Biochemist: The target is V-type ATP synthase subunit F: MSDHYKIAVLGDQDSVLGFKALGLDVFPAETVEEGRETLHRLARESYAIVYLTEQLAQGLAPEIARYKDDLTPAIILIPGKSGSLGIGMDNVKKSVERAVGADIL

The starting minibinder is: QKKDEEDERKIEEPLIIILDSFRERIEKAESPEDYEEVIDGGRFFKRYLREQAKDSGDEEVRDVFEIAIARVDSIIARVERLKAKQ

Co-folded model of the target and the binder:
Amino acid sequence: MSDHYKIAVLGDQDSVLGFKALGLDVFPAETVEEGRETLHRLARESYAIVYLTEQLAQGLAPEIARYKDDLTPAIILIPGKSGSLGIGMDNVKKSVERAVGADIL
Amino acid sequence: QKKDEEDERKIEEPLIIILDSFRERIEKAESPEDYEEVIDGGRFFKRYLREQAKDSGDEEVRDVFEIAIARVDSIIARVERLKAKQ
Repeated sequence: MSDHYKIAVLGDQDSVLGFKALGLDVFPAETVEEGRETLHRLARESYAIVYLTEQLAQGLAPEIARYKDDLTPAIILIPGKSGSLGIGMDNVKKSVERAVGADIL
Repeated sequence: QKKDEEDERKIEEPLIIILDSFRERIEKAESPEDYEEVIDGGRFFKRYLREQAKDSGDEEVRDVFEIAIARVDSIIARVERLKAKQ
């Protein structure tokens, strides 16, 4: 059985480049036209998940609706550039640990 | 000098964004199928994180991945309970 995981991240470069650190396939697109072409290409390449920045998604509603009923890709919206990126490792660990504790209860 | 901290920060921020996307999808879920999609995505992402943790040579980076894996497990368990109540 194939164990190849295909997850793409599509959006403006500043918002998506960091996802390379997770090993995800990153596809920069600065305009809606670029995003549309890339999204159609990713759909033909059978990506299971496409994370799409909200900024691009505003102009891609027809495409998102078109793929909503398909098995792949699952299009999941993510925020673009974050205003609070100065938070360090300690805050990340605390946020994850709190969520795990709350979810267990 | 502080290169290790920048490397950890590089993986933490994208992880937070993806983990937060699960919360948003749970809040917007209206049907058992929506919950199933969250569960499937979580399982897929967890397998992915495990592979990344195996490939890391830095213990602190591995710890970040392992914390994220635990978070995804908690999310899956919560969503399975929500789905079962539908």

Structural biologist: Every structure and outcome here comes from computational prediction, not laboratory measurement.

Biochemist: What does Ile75Val + Arg78Tyr do in the binder's third helix?

Structural biologist: It ranks worse, so the starting design remains the incumbent. Neither can be placed reliably on the target, so contacts offer no explanation.

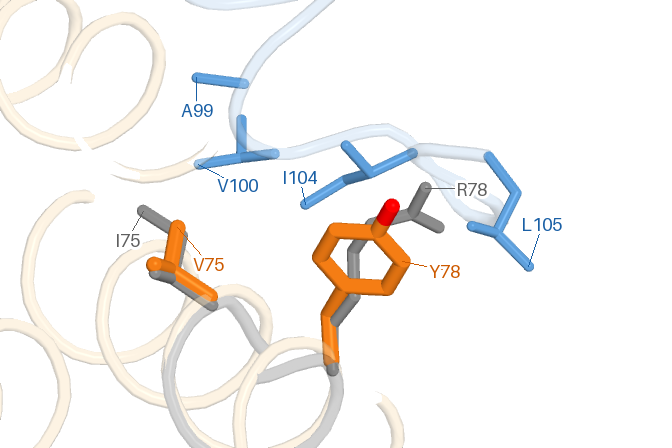
Ile75Val + Arg78Tyr near target Ala99, Val100, Ile104 and Leu105, with old side chains gray, new ones orange and target residues blue. Each close-up shows one of several predicted models, with close polar atoms joined by dashes; the text goes by what most predictions agree on, which may be fewer bonds.

Biochemist: And Arg9Asn + Arg23Met, in helix 1?

Structural biologist: It ranks about level and is set aside. Removing two positive charges leaves the binding mode uncertain.

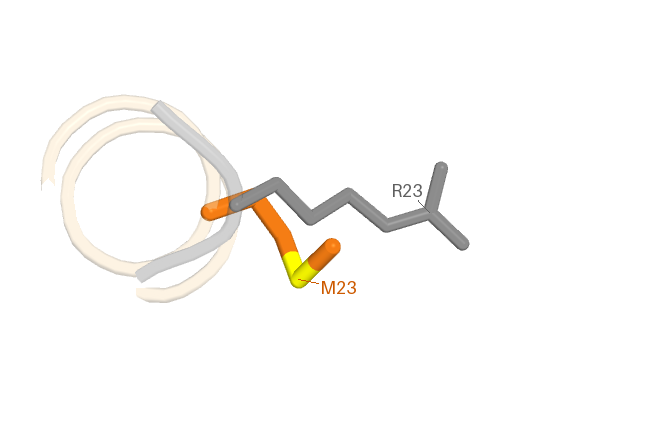
Arg23Met, with no target residue close enough to draw.

Biochemist: What about Lys10Ser + Glu60Trp + Ser74Asn?

Structural biologist: The ranking again holds steady, and the incumbent stays. These changes to helices 1 and 3 yield no dependable docking either.

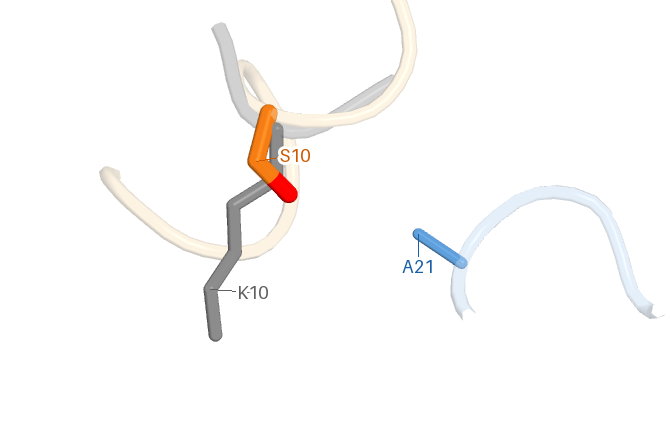
Lys10Ser beside target Ala21.

Biochemist: How does Ile11Tyr + Glu33Lys + Tyr48His fare?

Structural biologist: It is predicted to bind far more tightly and becomes the incumbent. A defined interface appears. In helix 2, binder His48 nestles against target Ile7, Gly23 and Leu24 and hydrogen-bonds to the backbone of target Leu22. In helix 1, Tyr11 rests on target Ala21, while binder Lys33 has no steady partner. Histidine's compact polar ring plausibly suits a greasy patch with exposed backbone, but no substitution is isolated here.

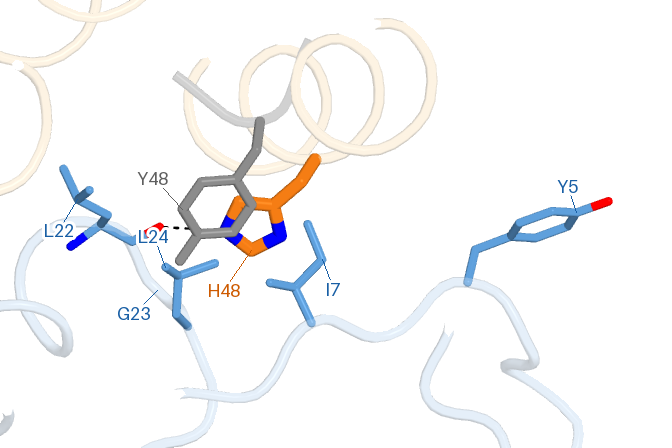
Tyr48His among target Tyr5, Ile7, Leu22, Gly23 and Leu24.

Biochemist: What happens with Pro14Leu + Ser21Ala + Arg25Phe?

Structural biologist: It scores far below the incumbent. Beforehand, these helix 1 residues all face the target: Pro14 meets its Gly18, Phe19 and Leu22, Ser21 grazes its strands, and Arg25 lies on its Ile76. Afterward the placement is uncertain, with no single culprit apparent.

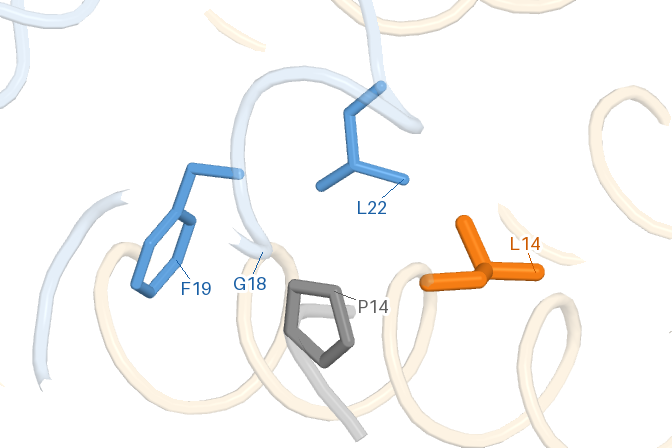
Pro14Leu overlaid near target Gly18, Phe19 and Leu22.

Biochemist: And Leu15Met + Phe44Val?

Structural biologist: The pair is expected to help and is carried forward. Met15 keeps the contact with target Leu22. In helix 2, Phe44 lies against target Tyr5 and Ala48, whereas Val44 meets target Ile7, Ala48 and Ile49, so a small branched side chain may fit those strands better. Binder Ile16 and Ile17 also pick up target Met89 and Leu85, respectively.

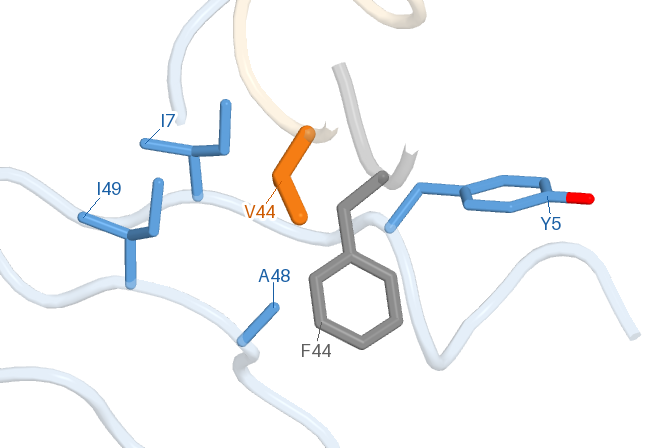
Phe44Val among target Tyr5, Ile7, Ala48 and Ile49.

Biochemist: What does Glu13Asp + Arg47Asp + Gln52Phe do?

Structural biologist: It is predicted to destabilize the complex greatly. In the incumbent's second helix, Arg47 packs against and hydrogen-bonds to target Tyr5, and Gln52 touches target Leu22. Binder Glu13 has no steady partner. The variant docks unreliably, perhaps because two contacting residues change together.

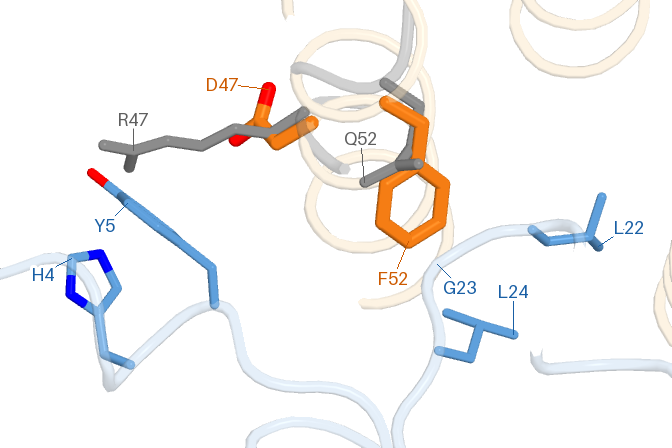
Arg47Asp + Gln52Phe overlaid near target His4, Tyr5 and Leu22.

Biochemist: How about Ile16Thr + Arg71Ala + Arg78Pro?

Structural biologist: This variant ranks worse. Polar Thr16 loses isoleucine's packing with target Met89 and Val92, and Ala71 loses a faint touch on target Val96. The binder shifts, and its Ile17 leaves target Leu85. Position 78 has no steady contact either way, though proline could distort helix 3.

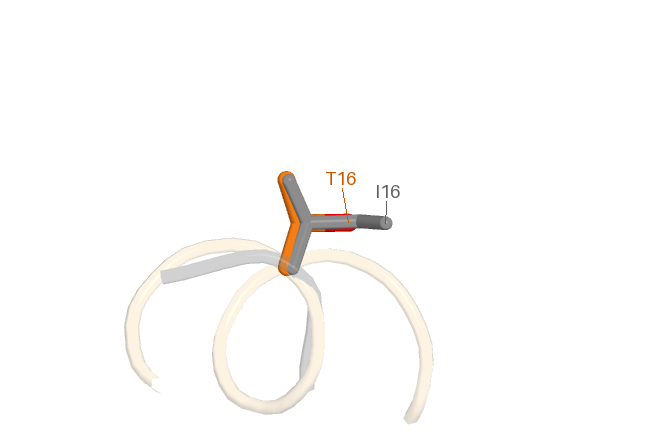
Ile16Thr, with no target residue close enough to draw.

Biochemist: And Arg47Gly + Arg71His?

Structural biologist: It scores level with the incumbent and is not kept. Gly47 gives up target Tyr5, but the binder shifts, its Val44 trading target Ala48 for Tyr5 and its His71 reaching target Val100. The gains may offset the losses, and arginine's hydrogen bond looks dispensable here.

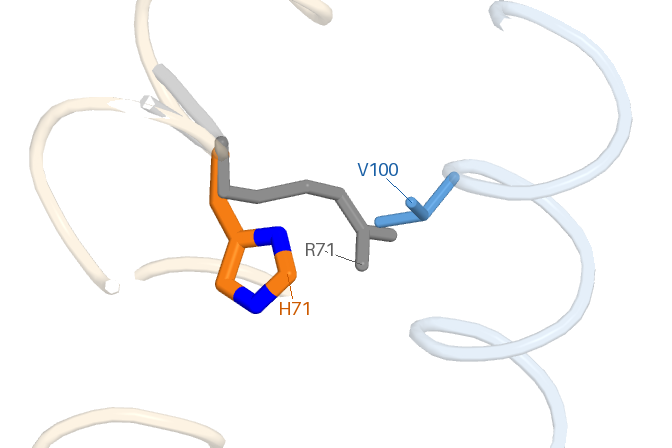
Arg71His beside target Val100.

Biochemist: What comes of Glu8Asn + Arg47Asn + Phe65His?

Structural biologist: It is predicted to bind more weakly. Asn47 loses target Tyr5, His65 in helix 3 loses target Leu22, and position 8 stays unengaged. The binder also slips away from target Met89 and Leu85. Since losing Arg47 can be tolerated, the missing hydrophobic packing may matter more.

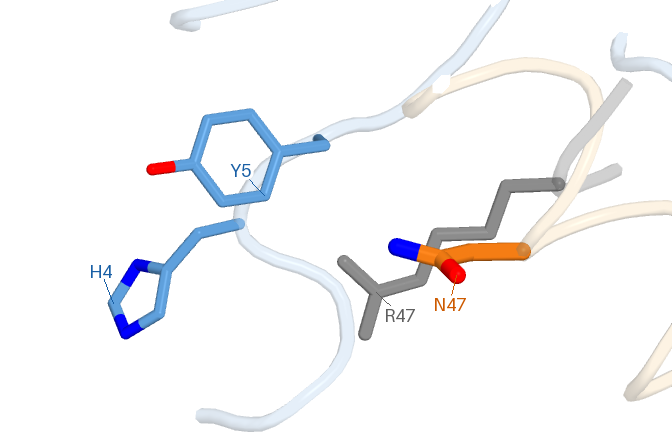
Arg47Asn beside target His4 and Tyr5.

Biochemist: What about Pro14Leu + Asp20Gln?

Structural biologist: It ranks far worse, with no trustworthy placement. Binder Asp20 has no steady contact to lose, whereas Pro14 sits on the target helix bearing Phe19, but that does not establish leucine alone as the cause.

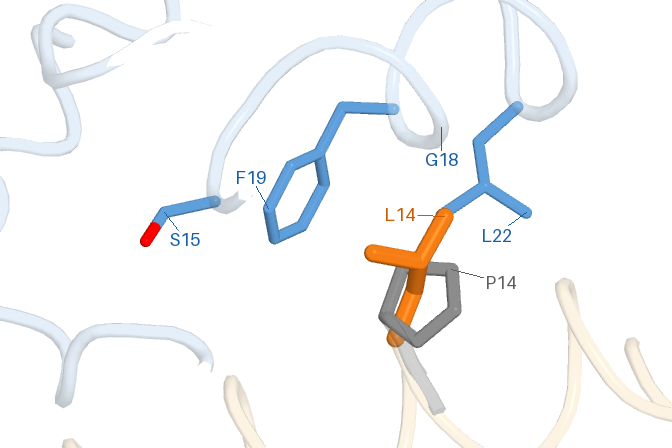
Pro14Leu near target Ser15, Gly18, Phe19 and Leu22.

Biochemist: And Ile17Phe + Arg47His + Gln52Tyr?

Structural biologist: These are expected to hurt badly. The incumbent's Ile17 fits among target Phe19, Ile78, Pro79 and Leu85, where a ring might be too bulky. The side chains meeting target Tyr5 and Leu22 change too, and the docking becomes too uncertain to assign blame.

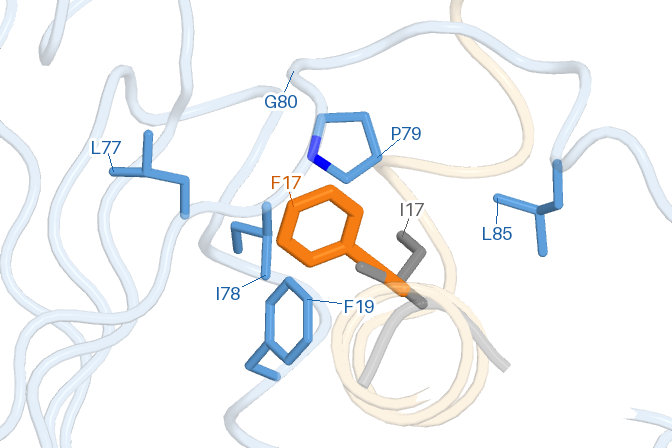
Ile17Phe overlaid near target Phe19, Ile78, Pro79 and Leu85.

Biochemist: How does Glu37Lys + Gly41Ala fare?

Structural biologist: It scores above the incumbent and replaces it. Where Glu37 has no steady partner, Lys37 donates a hydrogen bond to the backbone of target Lys68. Ala41 brushes target Ile76 as well as the Ile49 that glycine grazes, and may also stiffen helix 2. Either could contribute, even as binder Ile17 loses target Leu85.

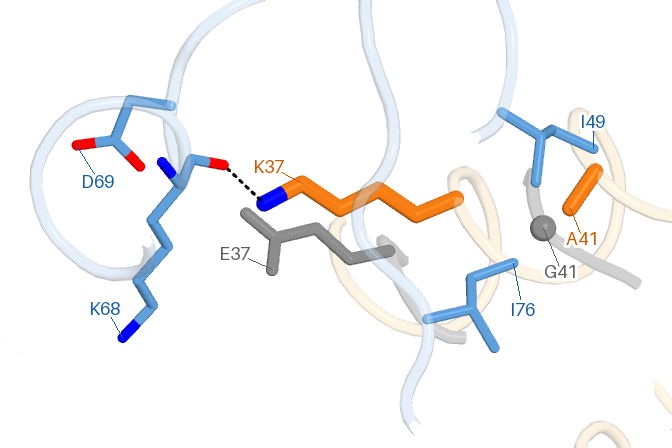
Glu37Lys + Gly41Ala near target Ile49, Lys68, Asp69 and Ile76.

Biochemist: What does Ile39Leu + Phe65Tyr + Lys85Leu do?

Structural biologist: Predicted binding is essentially unchanged, so the incumbent stays. Tyr65 still meets target Leu22 and adds a hydrogen bond to the backbone of target Ala21, without evident net benefit. Binder positions 39 and 85 remain unengaged.

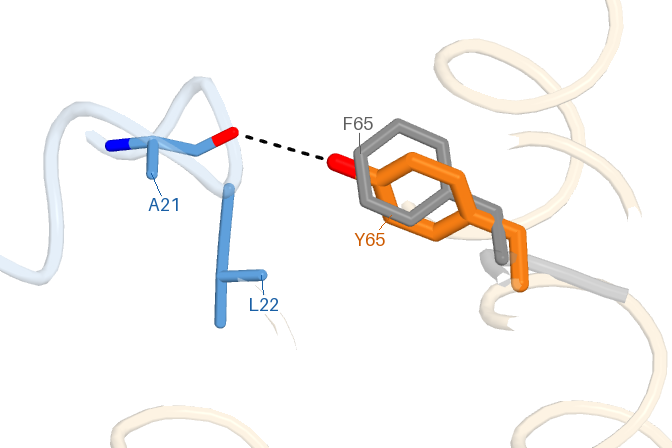
Phe65Tyr beside target Ala21 and Leu22.

Biochemist: And Pro14Leu + Arg25Tyr + Gln52Arg?

Structural biologist: This set is predicted to stabilize the complex and becomes the incumbent. Leu14 keeps proline's partners, and Tyr25 keeps target Ile76. Arg52 retains target Leu22 and Gly23 while hydrogen-bonding to the backbone of target Ala21. The binder shifts, bringing its Phe22 onto target Ile76, its Lys33 onto target Asp69 and its Asp34 into a salt bridge with target Lys68. Its Lys10 leaves target Ala21, and its Lys37 loses the bond to target Lys68. Pro14Leu also appears in two much poorer variants, so its effect probably depends on the accompanying substitutions.

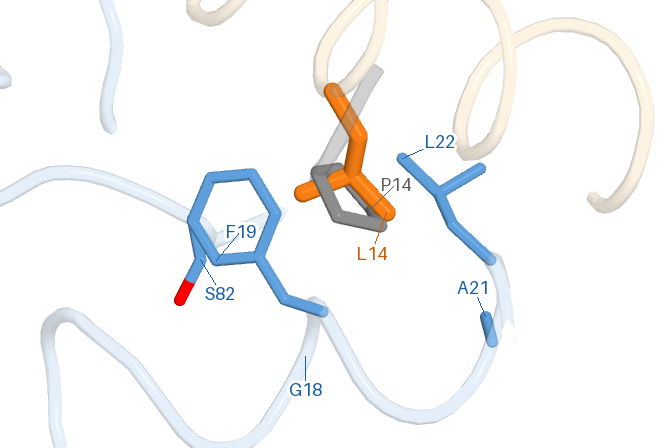
Pro14Leu near target Gly18, Phe19, Ala21 and Leu22.

Biochemist: What about Phe22Leu + Tyr25Phe + Phe65Tyr?

Structural biologist: It ranks far worse and no longer docks convincingly. Both binder rings on target Ile76 are altered, one replaced and the other stripped of its hydroxyl. Phe65Tyr appears tolerated in an earlier variant, making these two the likelier causes.

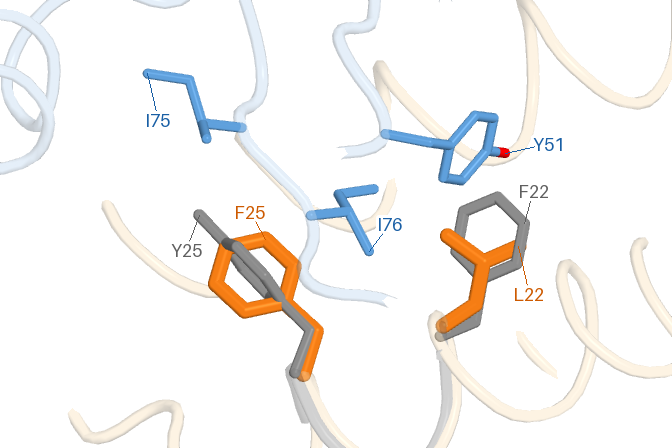
Phe22Leu + Tyr25Phe overlaid near target Tyr51, Ile75 and Ile76.

Biochemist: And Ile17Thr + Ser21Ala?

Structural biologist: It is predicted to bind much more weakly. Thr17 keeps target Phe19 and Pro79 but loses Ile78. Ala21 settles on target Tyr51, replacing serine's light touches on target Tyr51, Ile76, Leu77 and Ile78. Despite gains elsewhere, binder Val44 loses target Ile49 and binder Arg52 loses its bond to target Ala21. Threonine may be too small and polar for this hydrophobic spot, though the substitutions are not separated.

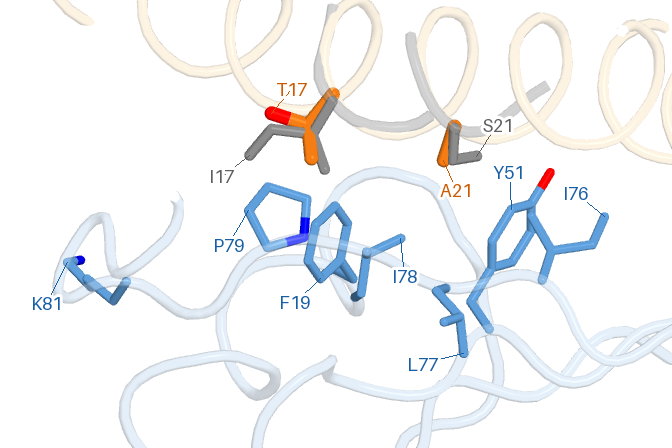
Ile17Thr + Ser21Ala near target Phe19, Tyr51, Ile78 and Pro79.

Biochemist: Which design is best overall?

Structural biologist: The one carrying Ile11Tyr + Pro14Leu + Leu15Met + Arg25Tyr + Glu33Lys + Glu37Lys + Gly41Ala + Phe44Val + Tyr48His + Gln52Arg. It ranks far better than the start, with a confidently predicted interface.

Its sequence is: QKKDEEDERKYEELMIIILDSFREYIEKAESPKDYEKVIDAGRVFKRHLRERAKDSGDEEVRDVFEIAIARVDSIIARVERLKAKQ

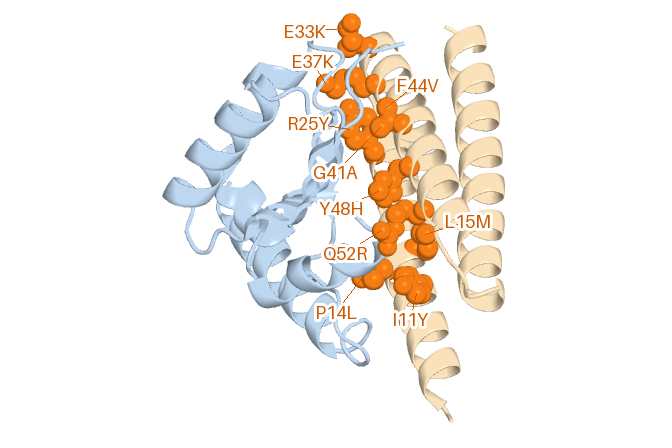
The final complex, with the target pale blue, the binder pale orange and side chains differing from the start as orange spheres.

Biochemist: So what does this target want from a binder?

Structural biologist: The predictions favor a largely hydrophobic face built from helices 1 and 2. Binder Tyr11, Leu14 and Met15, joined by Phe65 from helix 3, surround target Leu22. Binder Ile17 and Ile18 cover target Phe19, aromatic rings at 22 and 25 cover target Ile76, and small nonpolar side chains at 41 and 44 fit against target Ile49.

Around that face, they favor hydrogen bonds to target backbone: binder His48 to Leu22, Arg52 to Ala21, Asp40 to Ser2, and Lys37 to Tyr67, Asp70 and Pro73. An acid at binder position 34 pairs with target Lys68.

They disfavor variants that put smaller polar residues at binder positions 16, 17 or 65, enlarge 17, place aromatics at 52, or alter the rings at 22 and 25 together. Each of these lessons is inferred from combined substitutions, so it may depend on the surrounding sequence.